Q: The target is the TRASH domain-containing protein of a Heimdallarchaeota archaeon: MVSELKLDSMFRIQTLLLLKKDEAMSGYDIAKELERTTGKKPSSGKLYPFLHELREKKYIEEISDDSHGARSKSSYLLTDDGFELVRELITRMSNLLEARLEQLLESCHHCGVQLYDSKVTKQFDGKELLFCCEHCMSAFIEMKNKN

The starting nanobody, numbered sequentially, is: QVQLVESGGGLVQPGGSLRLSCAASGSTFSSYYMGWYRQAPGKQRELVAHILSSGRTDYADSVKGRFTISRDNAKNTVYLQMNSLKPEDTAVYYCNERALGLFGGFGGGFVVINSWGQGTQVTVSS

Structure prediction before any mutation:
């Protein structure tokens, strides 16, 4: 038996990433946070069917406030299964981003760490070499002088 | 297509041991979770043990200290070593695999695939 959950839009991915295991969010809370982070509020006709799918597949649970007796609002929490999915999703997205950055970013000539913004430079043999810090630059120069 | 095949079930006396195996075939995108569940007659399916891609394991309280989950990455197989078996361990044991895959590259999105084996019967009876 096999079941699938397609995360084939940024809306679905972003919604899933907002959900937490230790803090319930209503559909209203989710819509407001999506608007804050993306600039666009999702329609109810888009959001609630996705929340229903997540609940049916047991990635989230619904919590109702019955203590007030009025028309209650539902809130949503990740289940343990949902939490593990979110953790893996974050890991996969981070790994994909890191792989792309390796192609675009320069690396320290001594230790190989990727250089995002801060770097130290040294001219050597007519070439500009890049280092993550003064210590790595100094270690490289000392190593070259001994040989 | 993923296929999960459980084996190693059977009849055993109380205090005995069994080793369940679950071989995964058909190549998964990236398995992040493999687990053993069990279902006794008239009861809901319950988690017994799982192992994450990180190697981290977790167990139901009722089996801690008696059962051990492990994985052989070379054989793409997960095992459940069951020791000190009790009559209440009698159930059908199911293998579960969860994978997260890309389709259409990064721009195509992710798919979560949740696969189950057919189950293997474990009976603990004197």
């Amino acid at each position: 038996m096999v079941s699938e959950l397609k995360l084939d839009s940024m809306f679905r991915i972003q919604t899933l990433l907002l959900l937490k295991k230790d803090e319930a969010m209503s559909g209203y809370d989710i819509a407001k946070e999506l608007e804050r982070t993306t600039g666009k509020k999702p329609s109810s006709g888009k959001l609630y069917p996705f929340l229903h799918e997540l609940r049916e597949k047991k990635y989230i649970e619904e919590i109702s406030d019955d203590s007030h007796g009025a028309r209650s609002k539902s809130s949503y929490l990740l289940t343990d299964d949902g939490f593990e999915l979110v953790r893996e999703l974050i890991t996969r997205m981070s790994n994909l981003l890191e792989a792309r950055l390796e192609q675009l970013l320069e690396s320290c000539h001594h230790c190989g760490v990727q250089l995002y913004d801060s770097k130290v430079t040294k001219q050597f043999d007519g070439k500009e070499l890049l280092f993550c810090c003064e210590h790595c630059m100094s270690a490289f120069i000392e190593m070259k002088n001994k040989n | 297509q993923v296929q999960l095949v459980e084996s190693g079930g059977g009849l055993v006396q109380p205090g005995g041991s069994l080793r369940l195996s679950c071989a995964a075939s058909g190549s998964t995108f990236s398995s992040y979770y493999m687990g053993w569940y069990r279902q006794a007659p008239g009861k809901q399916r319950e988690l017994v043990a799982h192992i994450l891609s990180s190697g981290r394991t977790d167990y139901a309280d009722s089996v801690k200290g008696r059962f051990t989950i492990s994985r052989d990455n070379a054989k793409n197989t997960v095992y459940l070593q069951m020791n000190s078996l009790k009559p209440e361990d009698t159930a059908v044991y199911y293998c579960n695999e969860r994978a997260l895959g890309l389709f259409g590259g990064f721009g195509g999105g992710f798919v979560v695939i949740n696969s189950w084996g057919q189950g293997t019967q474990v009976t603990v009876s004197s």

A: Every structure and outcome here is a prediction, and none rests on a measurement.

Q: What happens when the binder has tyrosine in place of Arg98, leucine in place of Phe110, glutamine in place of Ile113 and aspartate in place of Asn114?

A: This candidate scores far below the start, which remains the reference. Originally, in CDR3, Arg98 forms a salt bridge with target Asp81, and Phe110 nestles among target Leu7, Ile13, Leu89, Arg92 and Met93. The candidate cannot be placed reliably on the target, so its contacts are unknown, and no single mutation can be blamed.

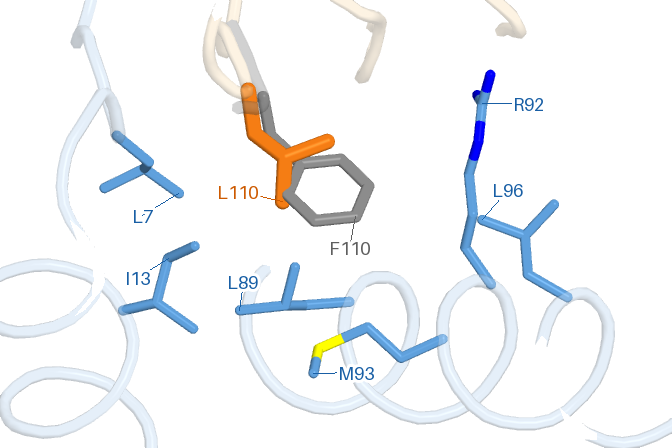
Leucine (orange) in place of Phe110 (gray), with target residues including Leu7, Ile13, Leu89 and Met93 in blue. Here and below, any dashes link polar atoms that lie close in one sampled model; the discussion ignores those that don't recur across predictions.

Q: And leucine in place of Phe103?

A: It is a better predicted binder and becomes the reference. This CDR3 position shifts from target Asp8 to Lys6, while binder Ile113 gains contact with target Glu4. The smaller side chain may let the loop settle more comfortably.

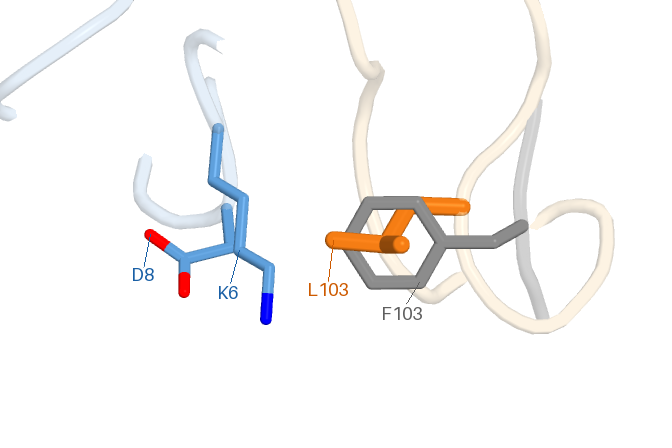
Leucine in place of Phe103, with target Lys6 and Asp8.

Q: What about arginine in place of Tyr33, tyrosine in place of Leu52, threonine in place of Ile113 and glutamate in place of Asn114?

A: Together they score above the reference, and all are kept. In CDR1, Arg33 forms a salt bridge with target Asp81, where tyrosine has no stable partner. In CDR2, Tyr52 adds a hydrogen bond to the same aspartate. Thr113 moves from target Glu4 to Met1, and the backbone bond of Glu114 moves from target Ser3 to Val2. Engaging Asp81 plausibly outweighs bringing Glu114 near the target's negative Glu4.

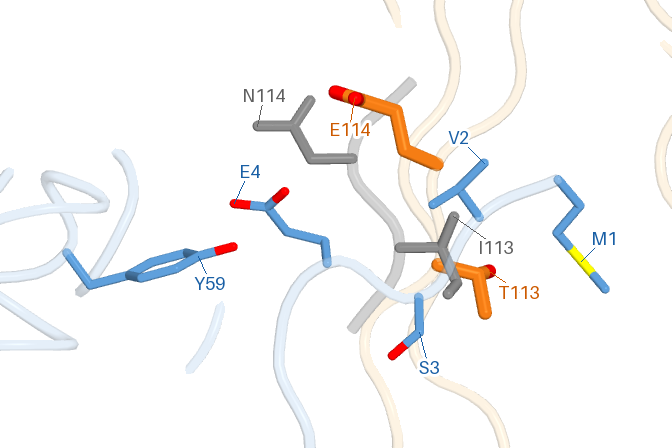
Glutamate in place of Asn114 and threonine in place of Ile113, with target Met1, Val2, Ser3 and Glu4.

Q: How do lysine in place of Arg98 and tryptophan in place of Leu100 fare?

A: The pair is predicted to be very damaging. Lysine preserves arginine's links to target Glu4, Tyr59 and Asp81. Trp100 newly reaches target Leu7 and Leu85, but binder Phe110 and Val112 respectively lose those partners, suggesting that the bulky ring displaces its neighbours.

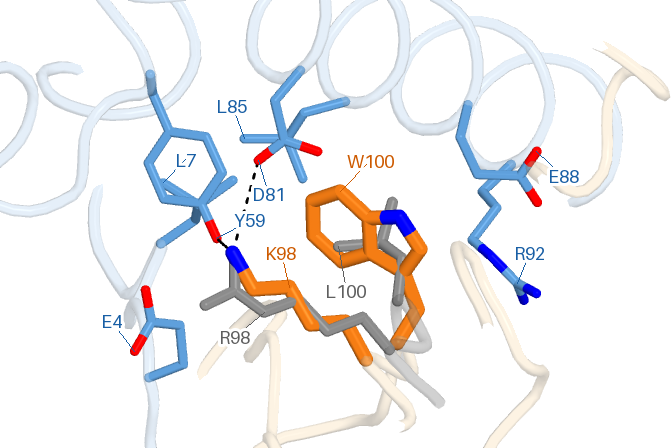
Tryptophan in place of Leu100 and lysine in place of Arg98, with target Glu4, Leu7, Asp81 and Leu85.

Q: Suppose lysine in place of Arg98 comes with tryptophan in place of Leu103, threonine in place of Gly109 and aspartate in place of Glu114?

A: That candidate scores below the reference. Lys98 keeps the salt bridges, Trp103 moves from target Asp8 to Ser3, and Thr109 meets Asp8. Asp114 loses the backbone bond to target Val2 while staying near Glu4, which may contribute to the decline.

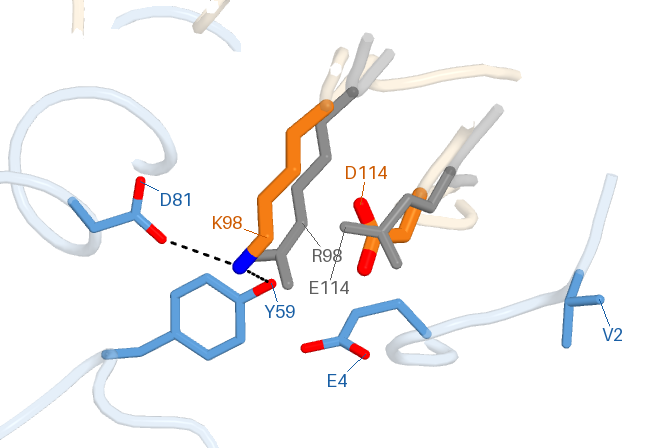
Lysine in place of Arg98 and aspartate in place of Glu114, with target Val2, Glu4, Tyr59 and Asp81.

Q: What does histidine in place of Arg33 do?

A: It makes a poorer predicted binder. The salt bridge to target Asp81 disappears, and binder Arg98 loses target Glu4 and Tyr59. Histidine, shorter and mostly uncharged, probably cannot serve this acidic patch as arginine does.

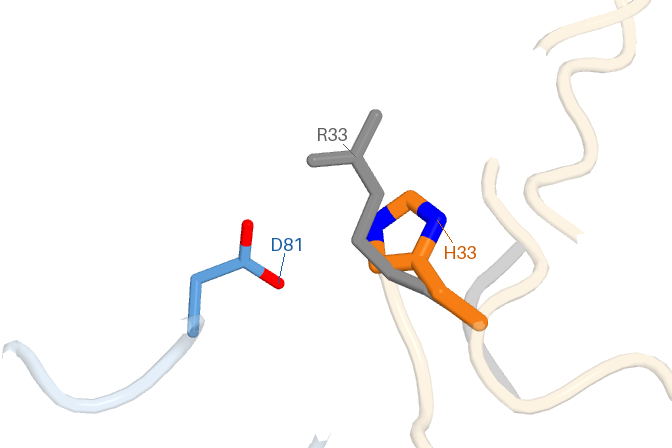
Histidine in place of Arg33, with target Asp81.

Q: And leucine in place of Tyr32?

A: This mutation is predicted to be damaging. Tyrosine lies against Glu84, Leu85 and Glu88 on a target helix, whereas leucine misses Glu84. The broad ring seems to cover this surface better.

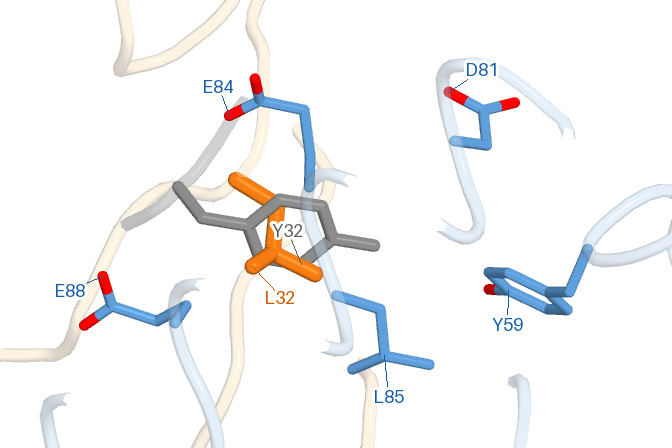
Leucine in place of Tyr32, with target Glu84, Leu85 and Glu88.

Q: What comes of tyrosine in place of Leu102 with alanine in place of Gly109?

A: The candidate scores below the reference. Position 102 only grazes the target either way. Ala109 takes over contact with target Asp8 from binder Leu103, and Glu114 loses its backbone bond to target Val2. Glycine's flexibility may matter, but neither mutation is tested alone.

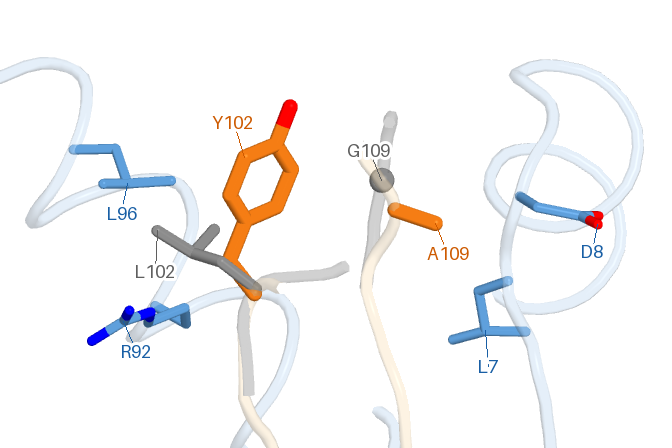
Alanine in place of Gly109 and tyrosine in place of Leu102, with target Leu7, Asp8, Arg92 and Leu96.

Q: How about asparagine in place of Asp58 and serine in place of Ala99?

A: They are predicted to be advantageous, and both enter the reference. Asp58 in CDR2 sits near another negative charge, target Asp80, while neutral asparagine hydrogen-bonds to it. Relieving that repulsion is the likely explanation. Position 99 has no lasting contact either way, though it could act indirectly, since neighbouring Leu100 gains target Leu85.

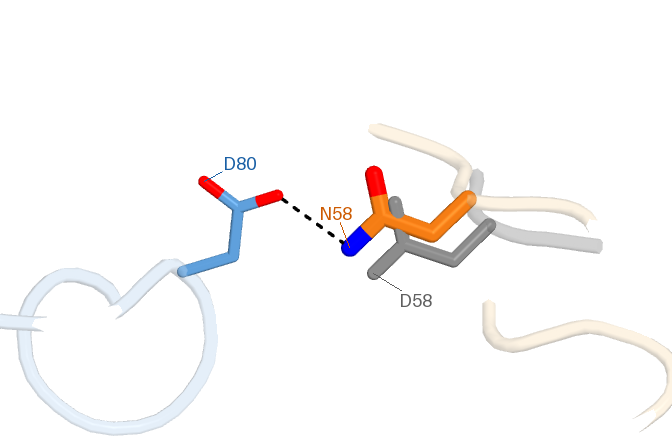
Asparagine in place of Asp58, with target Asp80.

Q: What if leucine returns in place of Tyr52?

A: The result is a far poorer predicted binder. Tyrosine hydrogen-bonds to target Asp81 and rests against Asp81 and Glu84, while leucine merely brushes Glu84. Binder Ser54 also loses target Glu84 and Arg87, so the tyrosine appears to position its loop as well.

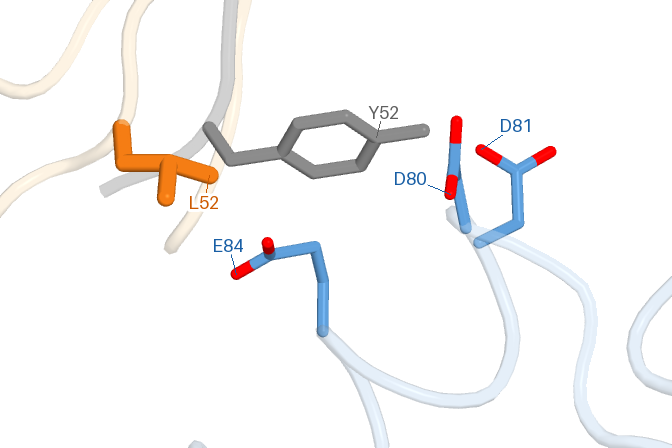
Leucine in place of Tyr52, with target Asp80, Asp81 and Glu84.

Q: And serine in place of Arg56?

A: It scores about level with the reference, which stays unchanged. A hydrogen bond replaces the salt bridge to target Glu84, and binder Asn58 loses its bond to target Asp80. A positive charge seems dispensable here.

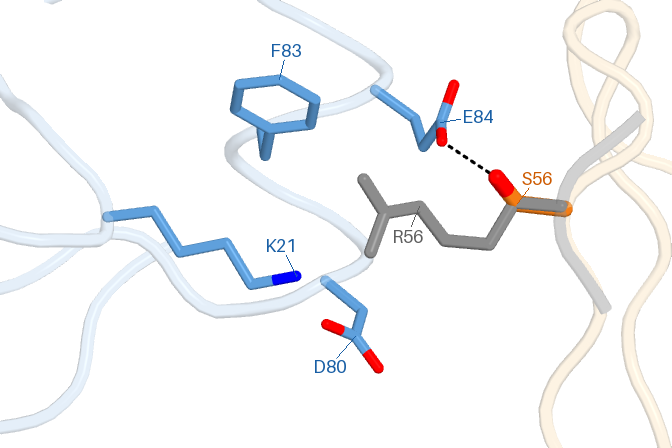
Serine in place of Arg56, with target Lys21, Asp80, Phe83 and Glu84.

Q: What follows from tyrosine in place of Arg33 and leucine in place of Ser54?

A: This candidate scores far below the reference. Tyr33 gives up the salt bridge to target Asp81, and Leu54 lacks the hydroxyl to bond with target Glu84. Binder Tyr52 and Asn58 lose contacts too, suggesting a wider loosening of the polar network, though each mutation's share is unknown.

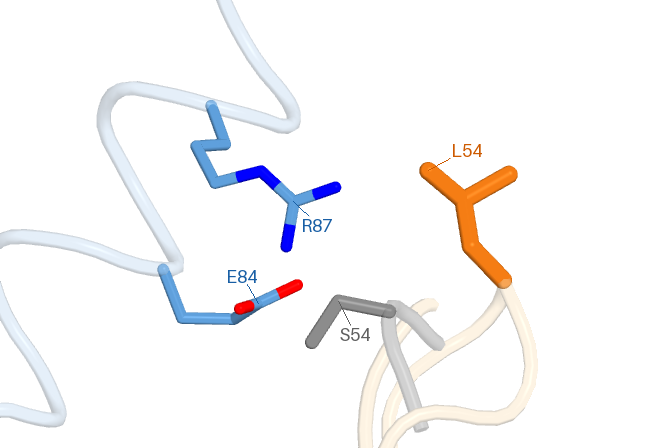
Leucine in place of Ser54, with target Glu84 and Arg87.

Q: How does serine in place of Arg56 do alongside serine in place of Gly101?

A: The pair is predicted to be tolerated, with no clear gain, and is not kept. Ser56 again trades the salt bridge with target Glu84 for a hydrogen bond, and position 101 only skims target Arg92 with either residue.

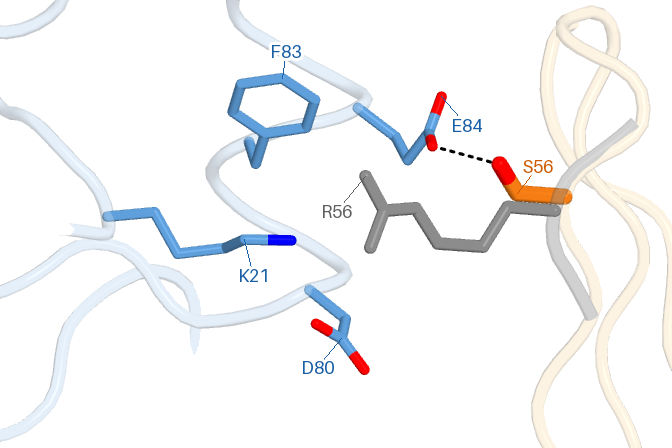
Serine in place of Arg56, with target Lys21, Asp80, Phe83 and Glu84.

Q: What about isoleucine in place of Ser31?

A: It scores much like the reference, which stands. Neither residue holds a steady contact with the target, so the added hydrophobic bulk probably goes unused.

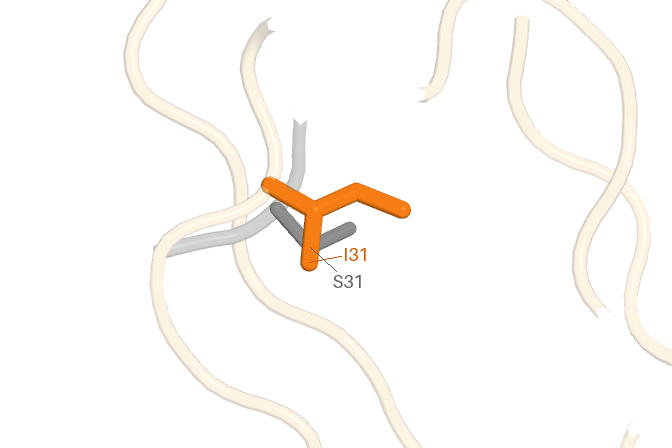
Isoleucine in place of Ser31, with no target residue near enough to draw.

Q: And glutamate in place of Tyr52, serine in place of Asn58, lysine in place of Arg98 and phenylalanine in place of Leu102?

A: They give a poorer predicted binder. Glu52 gains a salt bridge to target Arg87, but loses Asp81 and sits near the negative Glu84. Ser58 lets go of target Asp80, Lys98 exchanges target Glu4 and Tyr59 for Asp81, and Phe102 reaches target Leu96. The new contacts apparently fail to repay the losses.

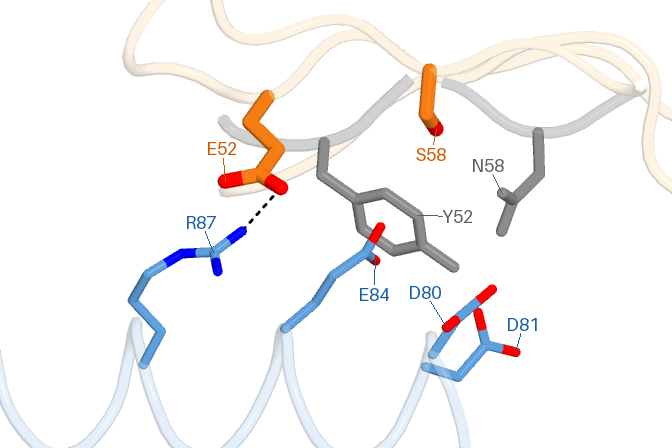
Glutamate in place of Tyr52 and serine in place of Asn58, with target Asp80, Asp81, Glu84 and Arg87.

Q: Which candidate is best overall?

A: The one carrying Arg33, Tyr52, Asn58, Ser99, Leu103, Thr113 and Glu114. It scores far above the start, with a confidently predicted interface: QVQLVESGGGLVQPGGSLRLSCAASGSTFSSYRMGWYRQAPGKQRELVAHIYSSGRTNYADSVKGRFTISRDNAKNTVYLQMNSLKPEDTAVYYCNERSLGLLGGFGGGFVVTESWGQGTQVTVSS

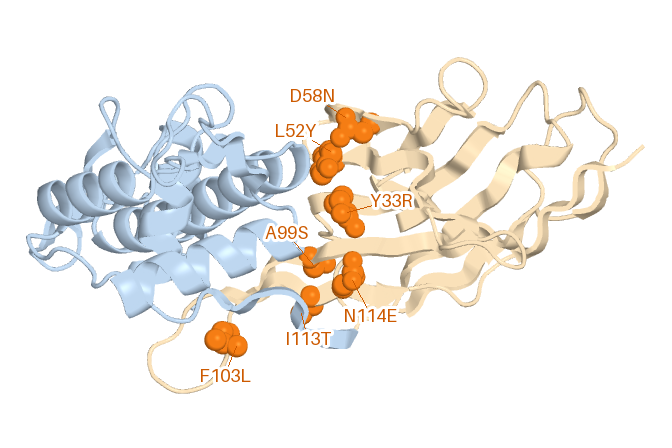
The final complex, with the target pale blue, the binder pale orange and side chains that differ from the start as orange spheres.

Q: What does this target want from a binder?

A: Along the target's acidic helix face of Asp80, Asp81 and Glu84, the predictions favor hydrogen-bond donors and a well-placed positive charge. Single mutations support the binder's arginine at 33 and tyrosines at 32 and 52, while combined mutations suggest a small polar residue at 54 and a neutral amide at 58.

In CDR3, the favored design has Arg98 reaching target Glu4 and Tyr59, and hydrophobic Leu100, Phe110 and Val112 covering the patch around target Leu7, Leu85 and Leu89. The binder's backbone at 110, 112 and 114 pairs with the target's N-terminal strand. Binder positions 31, 56 and 101 tolerate the mutations tried.

The predictions argue against giving up the bonds to target Asp81. Less certainly, since those mutations come in groups, they also disfavor acidic residues at binder positions 52 and 58, a bulky ring at 100, and replacing Arg98 or Gly109.